# Editing a minibinder against a Halomicrobium cupin

The starting design was a helical minibinder of 67 residues, modelled against a cupin domain-containing protein from Halomicrobium salinisoli.

Target sequence: MGYQVVAVDEIEATPDRPSVQRAIGDAAGLENVAVNLYEPEPGEPIPLAYHYHDDQEELFYVLEGRLVVETPEGDIEATRDEVVVVEPDSPQYAKNPEDASETATVLAIGAPSVDDVHPYEGEE

Starting binder: SLQRFLEKHPDRLAEFREKLGDDLYQLIAKIAFKLVTKEFEEAGIDDEEEFFEEFIEEMRRQMRNHQ

Computed backbone of the complex, before any changes:
């Protein structure tokens, strides 16, 4: 049995990411779920690339601000207290849009925690 | 440097070499290398074999956390 409290604002941001990522799951030693808090400024993407996962389900809970998720089927928009759910094998590129007026705060969860990420080349 | 590190371990990184032909995995590897380098410097560890093993683990962790 084990219990933890993680102070997210004390987690050092992962270096060289296109927006602030605070790796909650890593700080807590979670093995079954990826949990990260993102703080993208206007125009900053969450991921390193347009991508998809073979098996991992992902969700993005918008805690503050705006999130736009580019997909091959069009853009999905979400704001505070809305959740974007990404099924396996679904390419996506989440970002705080350039015309946003504030930093977004987004809690992202991925399960199962597997190393199944692939770049998405797109049609063009 | 990451490139020099990878050149020292060609047979152990064959699987990753194919992936590292893509920019996504190169960026992931750069992050993993920086994190492990910082960890080992702060701990005063300079064991090359242990570094390699931790780098591979960190690569996998970064892939699992990519959202």
């Amino acid at each position: 049995m084990g219990y933890q409290v993680v102070a997210v604002d004390e987690i050092e941001a992962t270096p060289d990411r296109p927006s602030v990522q605070r790796a909650i799951g890593d700080a807590a030693g979670l093995e079954n779920v990826a949990v990260n808090l993102y703080e993208p400024e206007p125009g900053e993407p969450i991921p390193l690339a347009y991508h998809y996962h073979d098996d991992q389900e992902e969700l993005f809970y918008v805690l503050e601000g705006r999130l736009v998720v580019e997909t091959p089927e069009g853009d999905i928009e979400a704001t505070r207290d809305e959740v974007v759910v990404v099924e396996p094998d679904s390419p996506q590129y989440a970002k705080n849009p350039e015309d946003a007026s504030e930093t977004a705060t987004v809690l992202a969860i991925g399960a199962p925690s597997v190393d199944d990420v692939h770049p998405y080349e797109g049609e063009e | 440097s990451l490139q020099r590190f990878l050149e020292k371990h060609p047979d152990r990184l064959a699987e990753f070499r194919e992936k590292l032909g893509d920019d996504l995995y190169q960026l992931i590897a750069k992050i993993a290398f920086k994190l492990v380098t910082k960890e080992f410097e702060e701990a005063g560890i300079d064991d090359e074999e242990e570094f390699f093993e931790e780098f591979i683990e960190e690569m996998r962790r970064q892939m699992r956390n990519h959202q």

The binder sat on the target mainly through its third and fourth helices. On helix 3, L24, L27, I31 and L35 lay against target loops around L48 and P15, while K34 and K38 formed salt bridges with target D16 and E12. Helix 4 ran past target S113 to V117, and the binder's last residues, N65, H66 and Q67, reached in among the target's strands.

All structures here were predictions, and each effect came from comparing modelled interfaces, with nothing measured.

## E15→D

E15→D was predicted to leave binding about the same. This binder position on helix 2 had no lasting target contact with either acid, so shortening it gave the interface little to respond to. The starting design was kept.

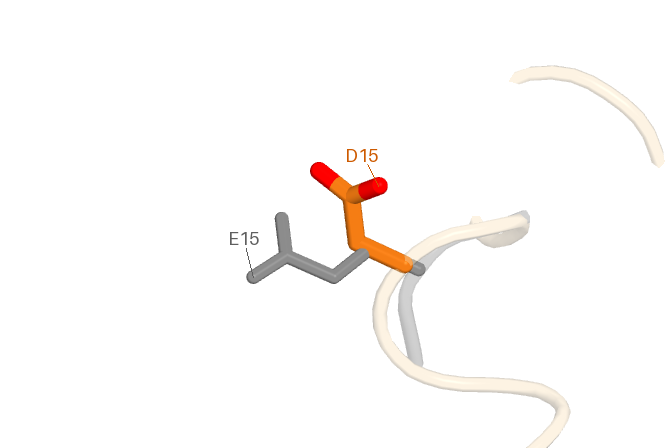
Binder E15→D has no target residue near enough to draw; in the close-ups, old side chains are gray, new ones orange and target residues blue. These views use one predicted model apiece and draw its polar contacts as dashes; the text follows the consensus of the predictions, so the two can differ.

## E50→A

E50→A made no appreciable difference to predicted binding and was not kept. Alanine removed a charge from binder helix 4, but neither side chain engaged the target.

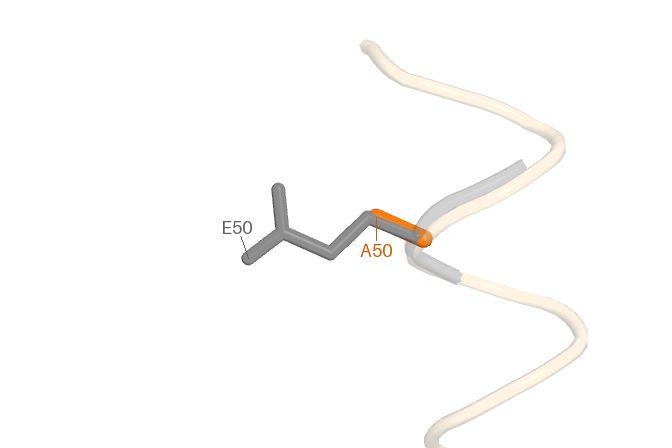
Binder E50→A, with no target residue near enough to draw.

## N65→A

N65→A was predicted to weaken binding greatly, and the variant could not be placed reliably. Binder N65 had hydrogen-bonded to target D26 and, through its backbone, to target Y38. Alanine lacks the amide, which probably helped hold the end of helix 4 in position. The edit was dropped.

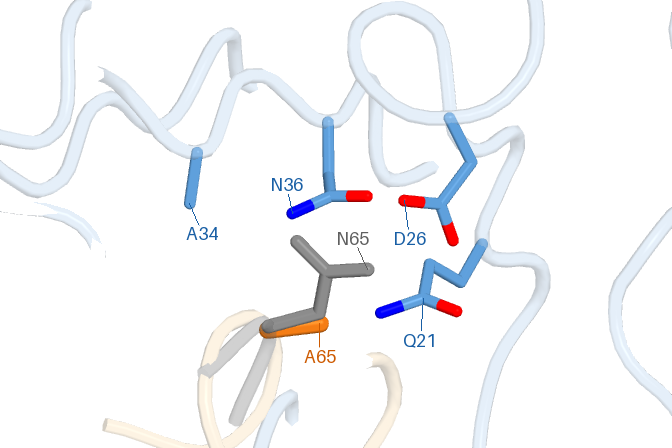
Binder N65→A, overlaid on the earlier pose, with target Q21, D26, A34 and N36.

## F52→L

With F52→L, the binder was predicted to bind much more tightly. Neither residue at this helix 4 position held a contact with the target. Elsewhere, binder K30 came to rest against target D16, while binder D22 and Y25 left target P119 and Y25 lost its hydrogen bond to the target V117 backbone.

These contacts did not explain the gain, though the smaller leucine may have let the helices settle differently. This became the best design so far, and later steps carried L52.

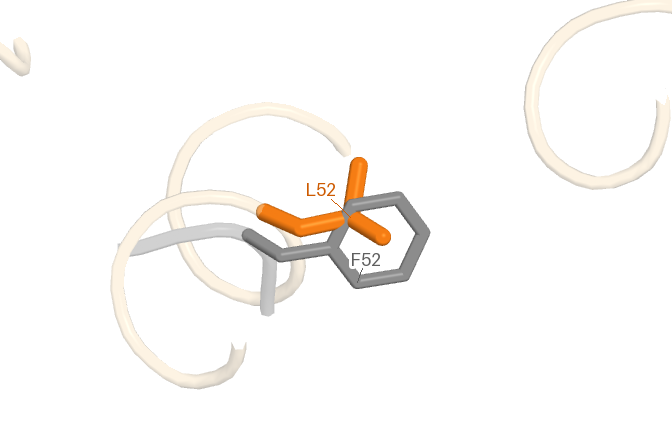
Binder F52→L, with no target residue near enough to draw.

## R64→V

R64→V was predicted to weaken binding sharply, leaving no dependable pose. Binder R64 had lain along target S113, V114 and D115, with a backbone hydrogen bond to target Q56. A short, branched valine presumably could not cover that stretch, and it is also less suited to a helix. Arginine stayed.

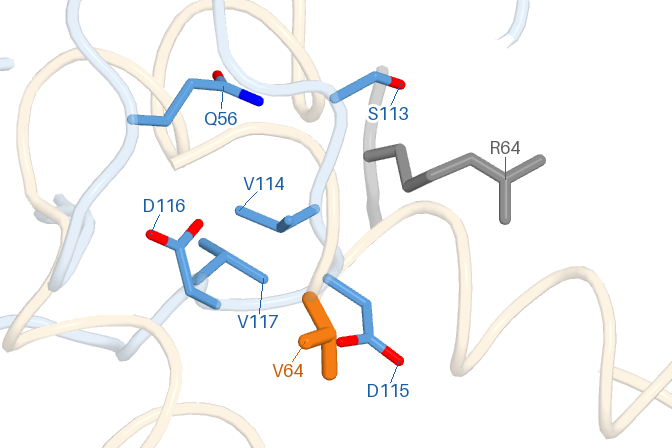
Binder R64→V, overlaid on the earlier pose, with target Q56 and S113 to V117.

## L20→E

The L20→E variant was predicted to bind far more weakly and was discarded. Binder L20, on helix 2, had only grazed target V117 and P119, yet its replacement left the pose uncertain. Such light contact hardly accounted for the loss; a charge may have been costly in these nonpolar surroundings, or may have disturbed the binder's own packing.

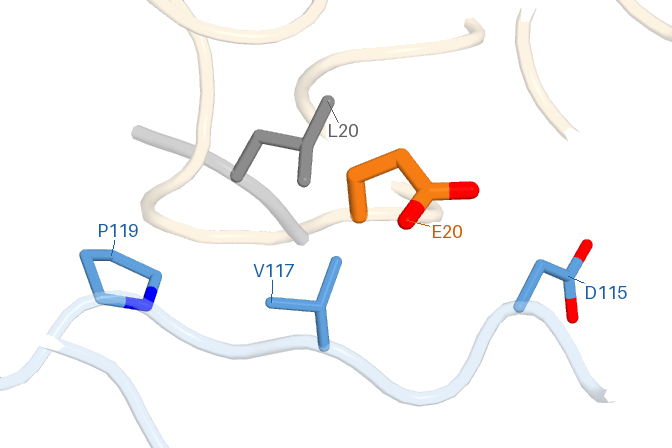
Binder L20→E, overlaid on the earlier pose, with target D115, V117 and P119.

## L27→E

L27→E left predicted binding essentially unchanged and was not adopted. Both side chains at this position on binder helix 3 rested against target L48. Glutamate's methylene groups may have supplied enough contact while its charge stayed in solvent.

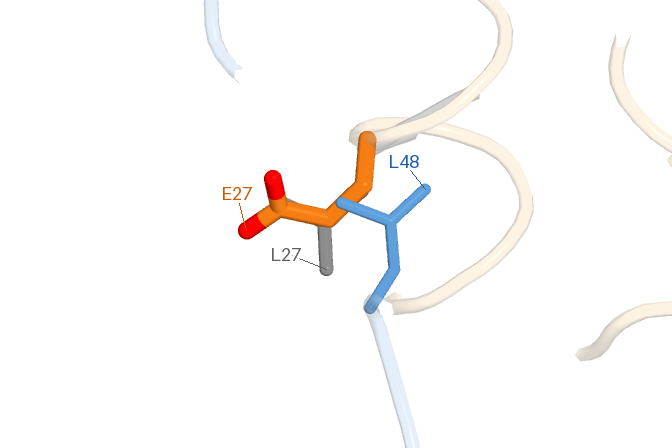
Binder L27→E beside target L48.

## K30→Y

For K30→Y, much weaker binding was predicted, with no trustworthy placement. Binder K30 had leaned on target D16, where a flexible, positive side chain is a natural partner. Tyrosine removed the charge and added a rigid ring, and either could have been responsible. Lysine was retained.

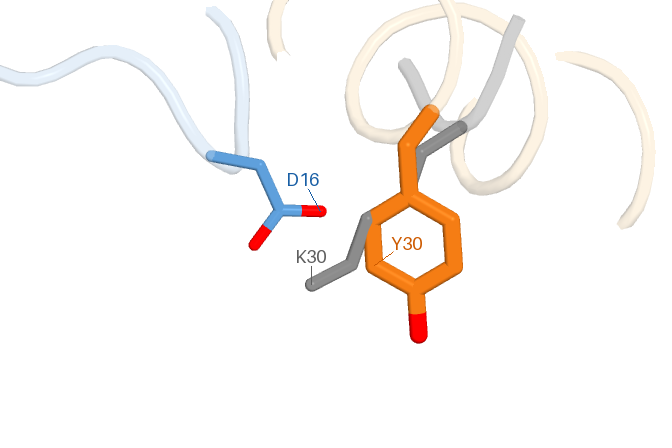
Binder K30→Y, overlaid on the earlier pose, with target D16.

## R61→F

R61→F was predicted to weaken binding and was set aside. On binder helix 4, phenylalanine still touched target D26, as arginine had, but binder N65 lost its hydrogen bonds to target D26 and Y38. The ring was probably a poorer neighbor for the acid and may have nudged N65 out of place.

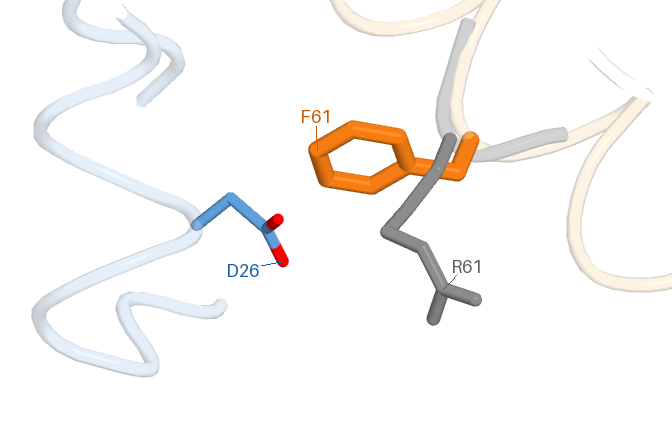
Binder R61→F beside target D26.

## H9→F

Predicted binding held about level with H9→F. This binder loop position made no persistent target contact with either ring. Binder Q67 picked up a contact with target E58, without evident benefit, and the best design so far stood.

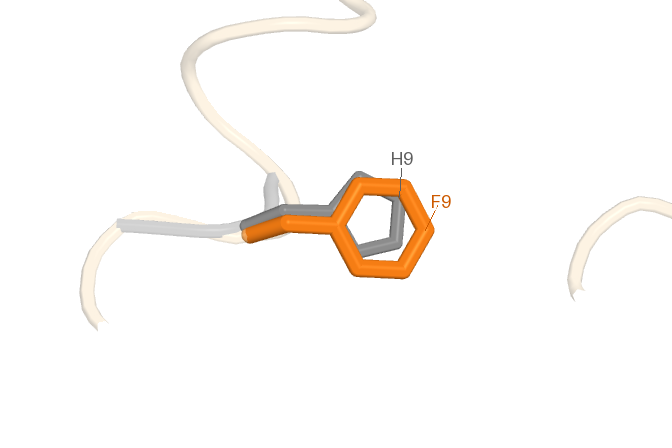
Binder H9→F, with no target residue near enough to draw.

## H66→R

H66→R was predicted to weaken binding severely, and no reliable pose emerged. Binder H66 had nestled among target P47, L48, H51 and V117, hydrogen-bonding to the L48 backbone and, through its own backbone, to target H53. That niche seemed to suit a compact polar ring better than a long, charged arginine. Histidine stayed.

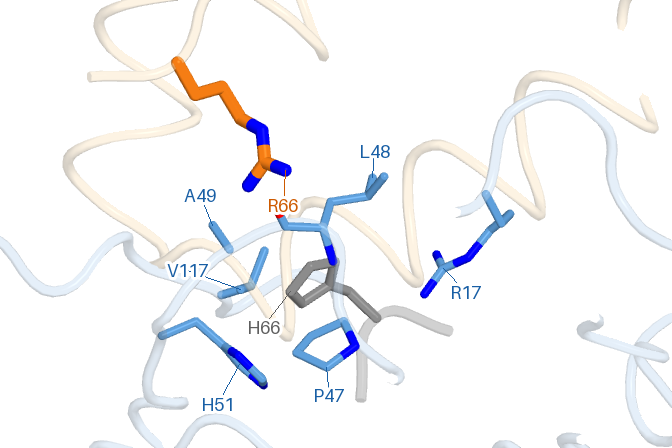
Binder H66→R, overlaid on the earlier pose, with target R17, P47, L48, A49, H51 and V117.

## I28→R

With I28→R, the binder was predicted to bind more weakly. Isoleucine on helix 3 had just brushed target L48; arginine pressed against it but brought a positive charge near target R17. Binder K30 and K34 gained contacts with target D16, but binder E58 approached the like-charged target D26, and binder L24, M63 and N65 lost contacts with target P119, V117 and Y38, respectively. Repulsion and a shifted fit plausibly outweighed the gains, and the edit was dropped.

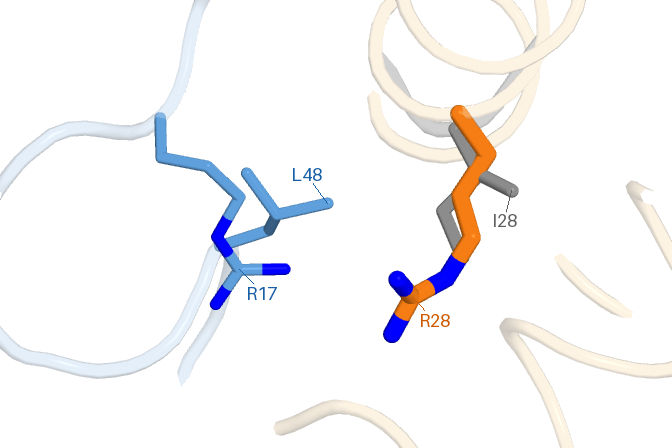
Binder I28→R with target R17 and L48.

## Q67→E

Q67→E was predicted to weaken binding substantially. The binder's terminal glutamine had hydrogen-bonded to target N36, Y38 and Q92 and lain against target Y38, F60 and A108. Glutamate gave up N36 and A108 and found hydrogen bonds to target H51 and H53, but sat close to target E58. Binder H66 also lost its bond to target H53.

The likely lesson was that new hydrogen bonds could not pay for placing an acid beside another acid in a confined site. Glutamine was kept.

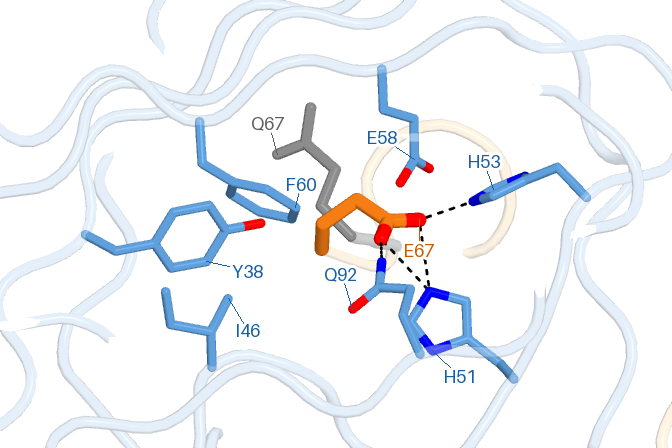
Binder Q67→E with target Y38, I46, H51, H53, E58, F60 and Q92.

## R64→G

R64→G gave far weaker predicted binding and no convincing pose, so it too was discarded. Glycine removed the whole binder side chain that had covered target S113 to D115. Like valine, it could in principle still make the backbone bond to target Q56, so the two results pointed to arginine's reach, its charge near target D115 or its support of the helix.

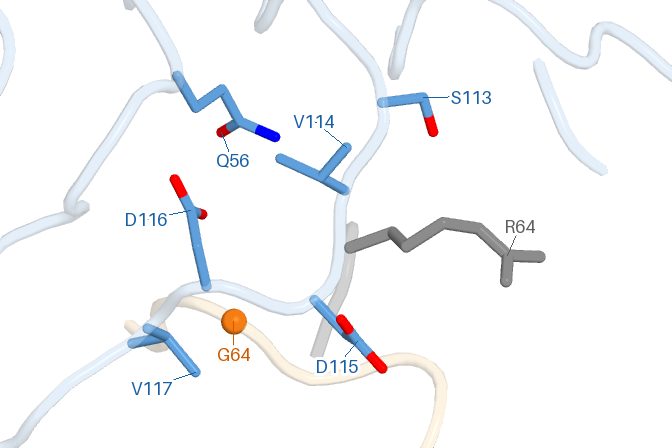
Binder R64→G, overlaid on the earlier pose, with target Q56 and S113 to V117.

## I31→E

The I31→E variant was predicted to bind much more weakly. Binder I31, on helix 3, had sat against target P15, D16 and L48. Glutamate kept only the P15 contact and put its charge near D16, a probable source of repulsion. Binder K34 moved its packing from target P15 to D16, and binder N65 lost its bond to target Y38. The edit was not kept.

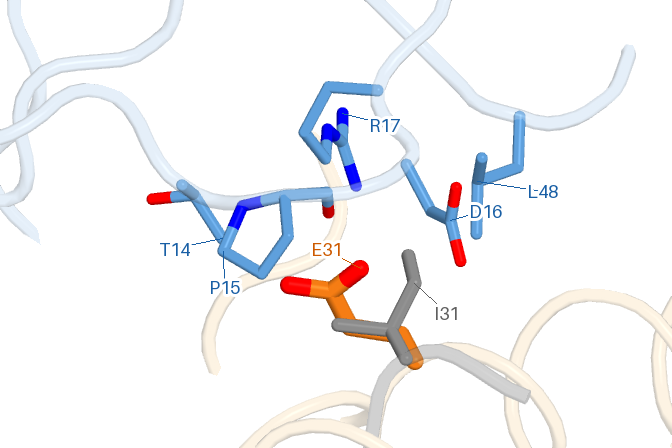
Binder I31→E with target T14 to R17 and L48.

## I31→V

I31→V was predicted to have little effect on binding, so isoleucine stayed. The smaller valine touched only target D16; binder L24 also left target L48, while binder K30 formed a salt bridge with D16. Because some packing could be spared here, glutamate's charge looked the likelier cause of its penalty.

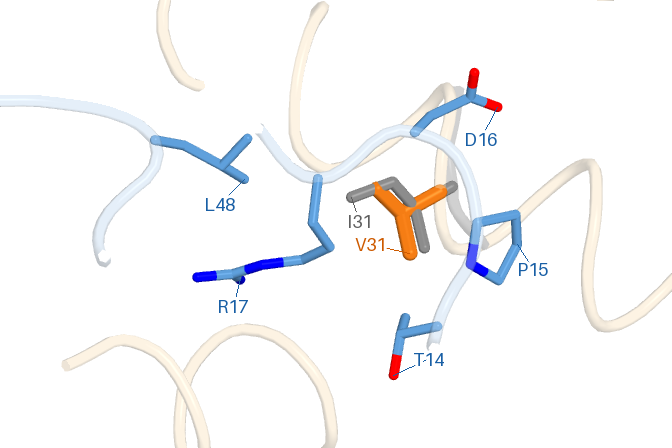
Binder I31→V with target T14 to R17 and L48.

## K19→Q

K19→Q was predicted to strengthen binding. Binder K19, on helix 2, had hydrogen-bonded to the target D115 backbone and rested on target H118. Glutamine kept both contacts and added a hydrogen bond to the target V117 backbone, while binder Q67 gained contact with target E58. An amide can both donate and accept hydrogen bonds, which probably suited this exposed backbone better than lysine's donor-only tip. The edit was carried forward.

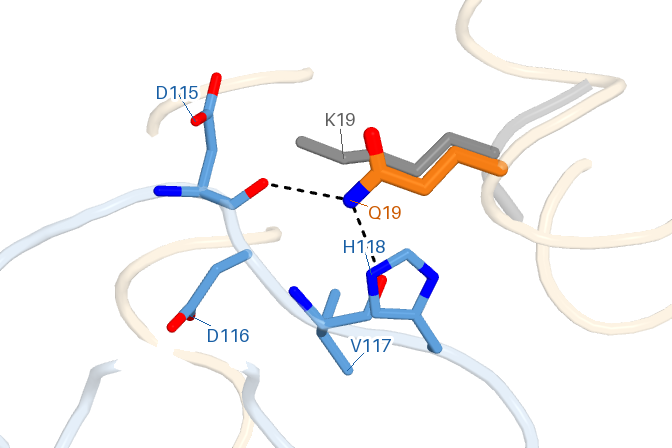
Binder K19→Q with target D115 to H118.

## The resulting design

The best design overall carried F52→L + K19→Q. Its interface was modelled with confidence, and it was predicted to bind much more tightly than the starting design.

Final binder: SLQRFLEKHPDRLAEFREQLGDDLYQLIAKIAFKLVTKEFEEAGIDDEEEFLEEFIEEMRRQMRNHQ

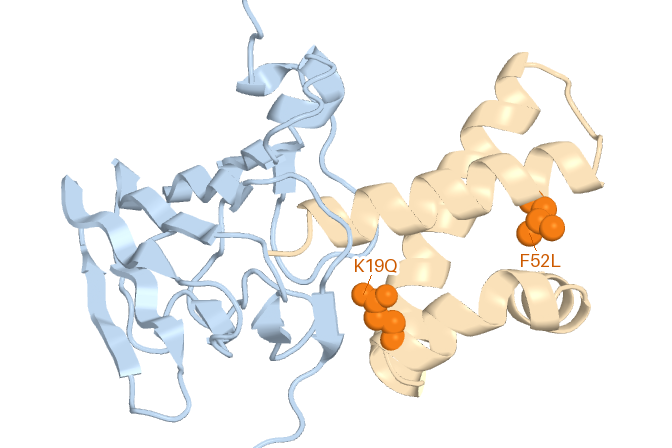
The final complex, with the target pale blue, the binder pale orange and the side chains changed by F52→L + K19→Q as orange spheres.

## What the predictions favored

The predictions favored keeping the binder's C-terminal residues intact: a long arginine at 64 along target S113 to D115, an amide at 65 by target D26, histidine at 66 between target L48 and H51, and a neutral amide at 67 near target E58. Arginine also did better than an aromatic ring at binder position 61.

Near target D16, they favored lysine at binder position 30 and a branched nonpolar residue at 31. Near target D115 to P119, they favored glutamine at binder position 19 and leucine at 20. Leucine was preferred to phenylalanine at binder position 52, away from the interface, while positions 9, 15, 27 and 50 tolerated the substitutions tried.

The changes to avoid were acids at binder positions 20, 31 and 67, arginine at 28 or 66, tyrosine at 30, and short side chains at 64 or 65.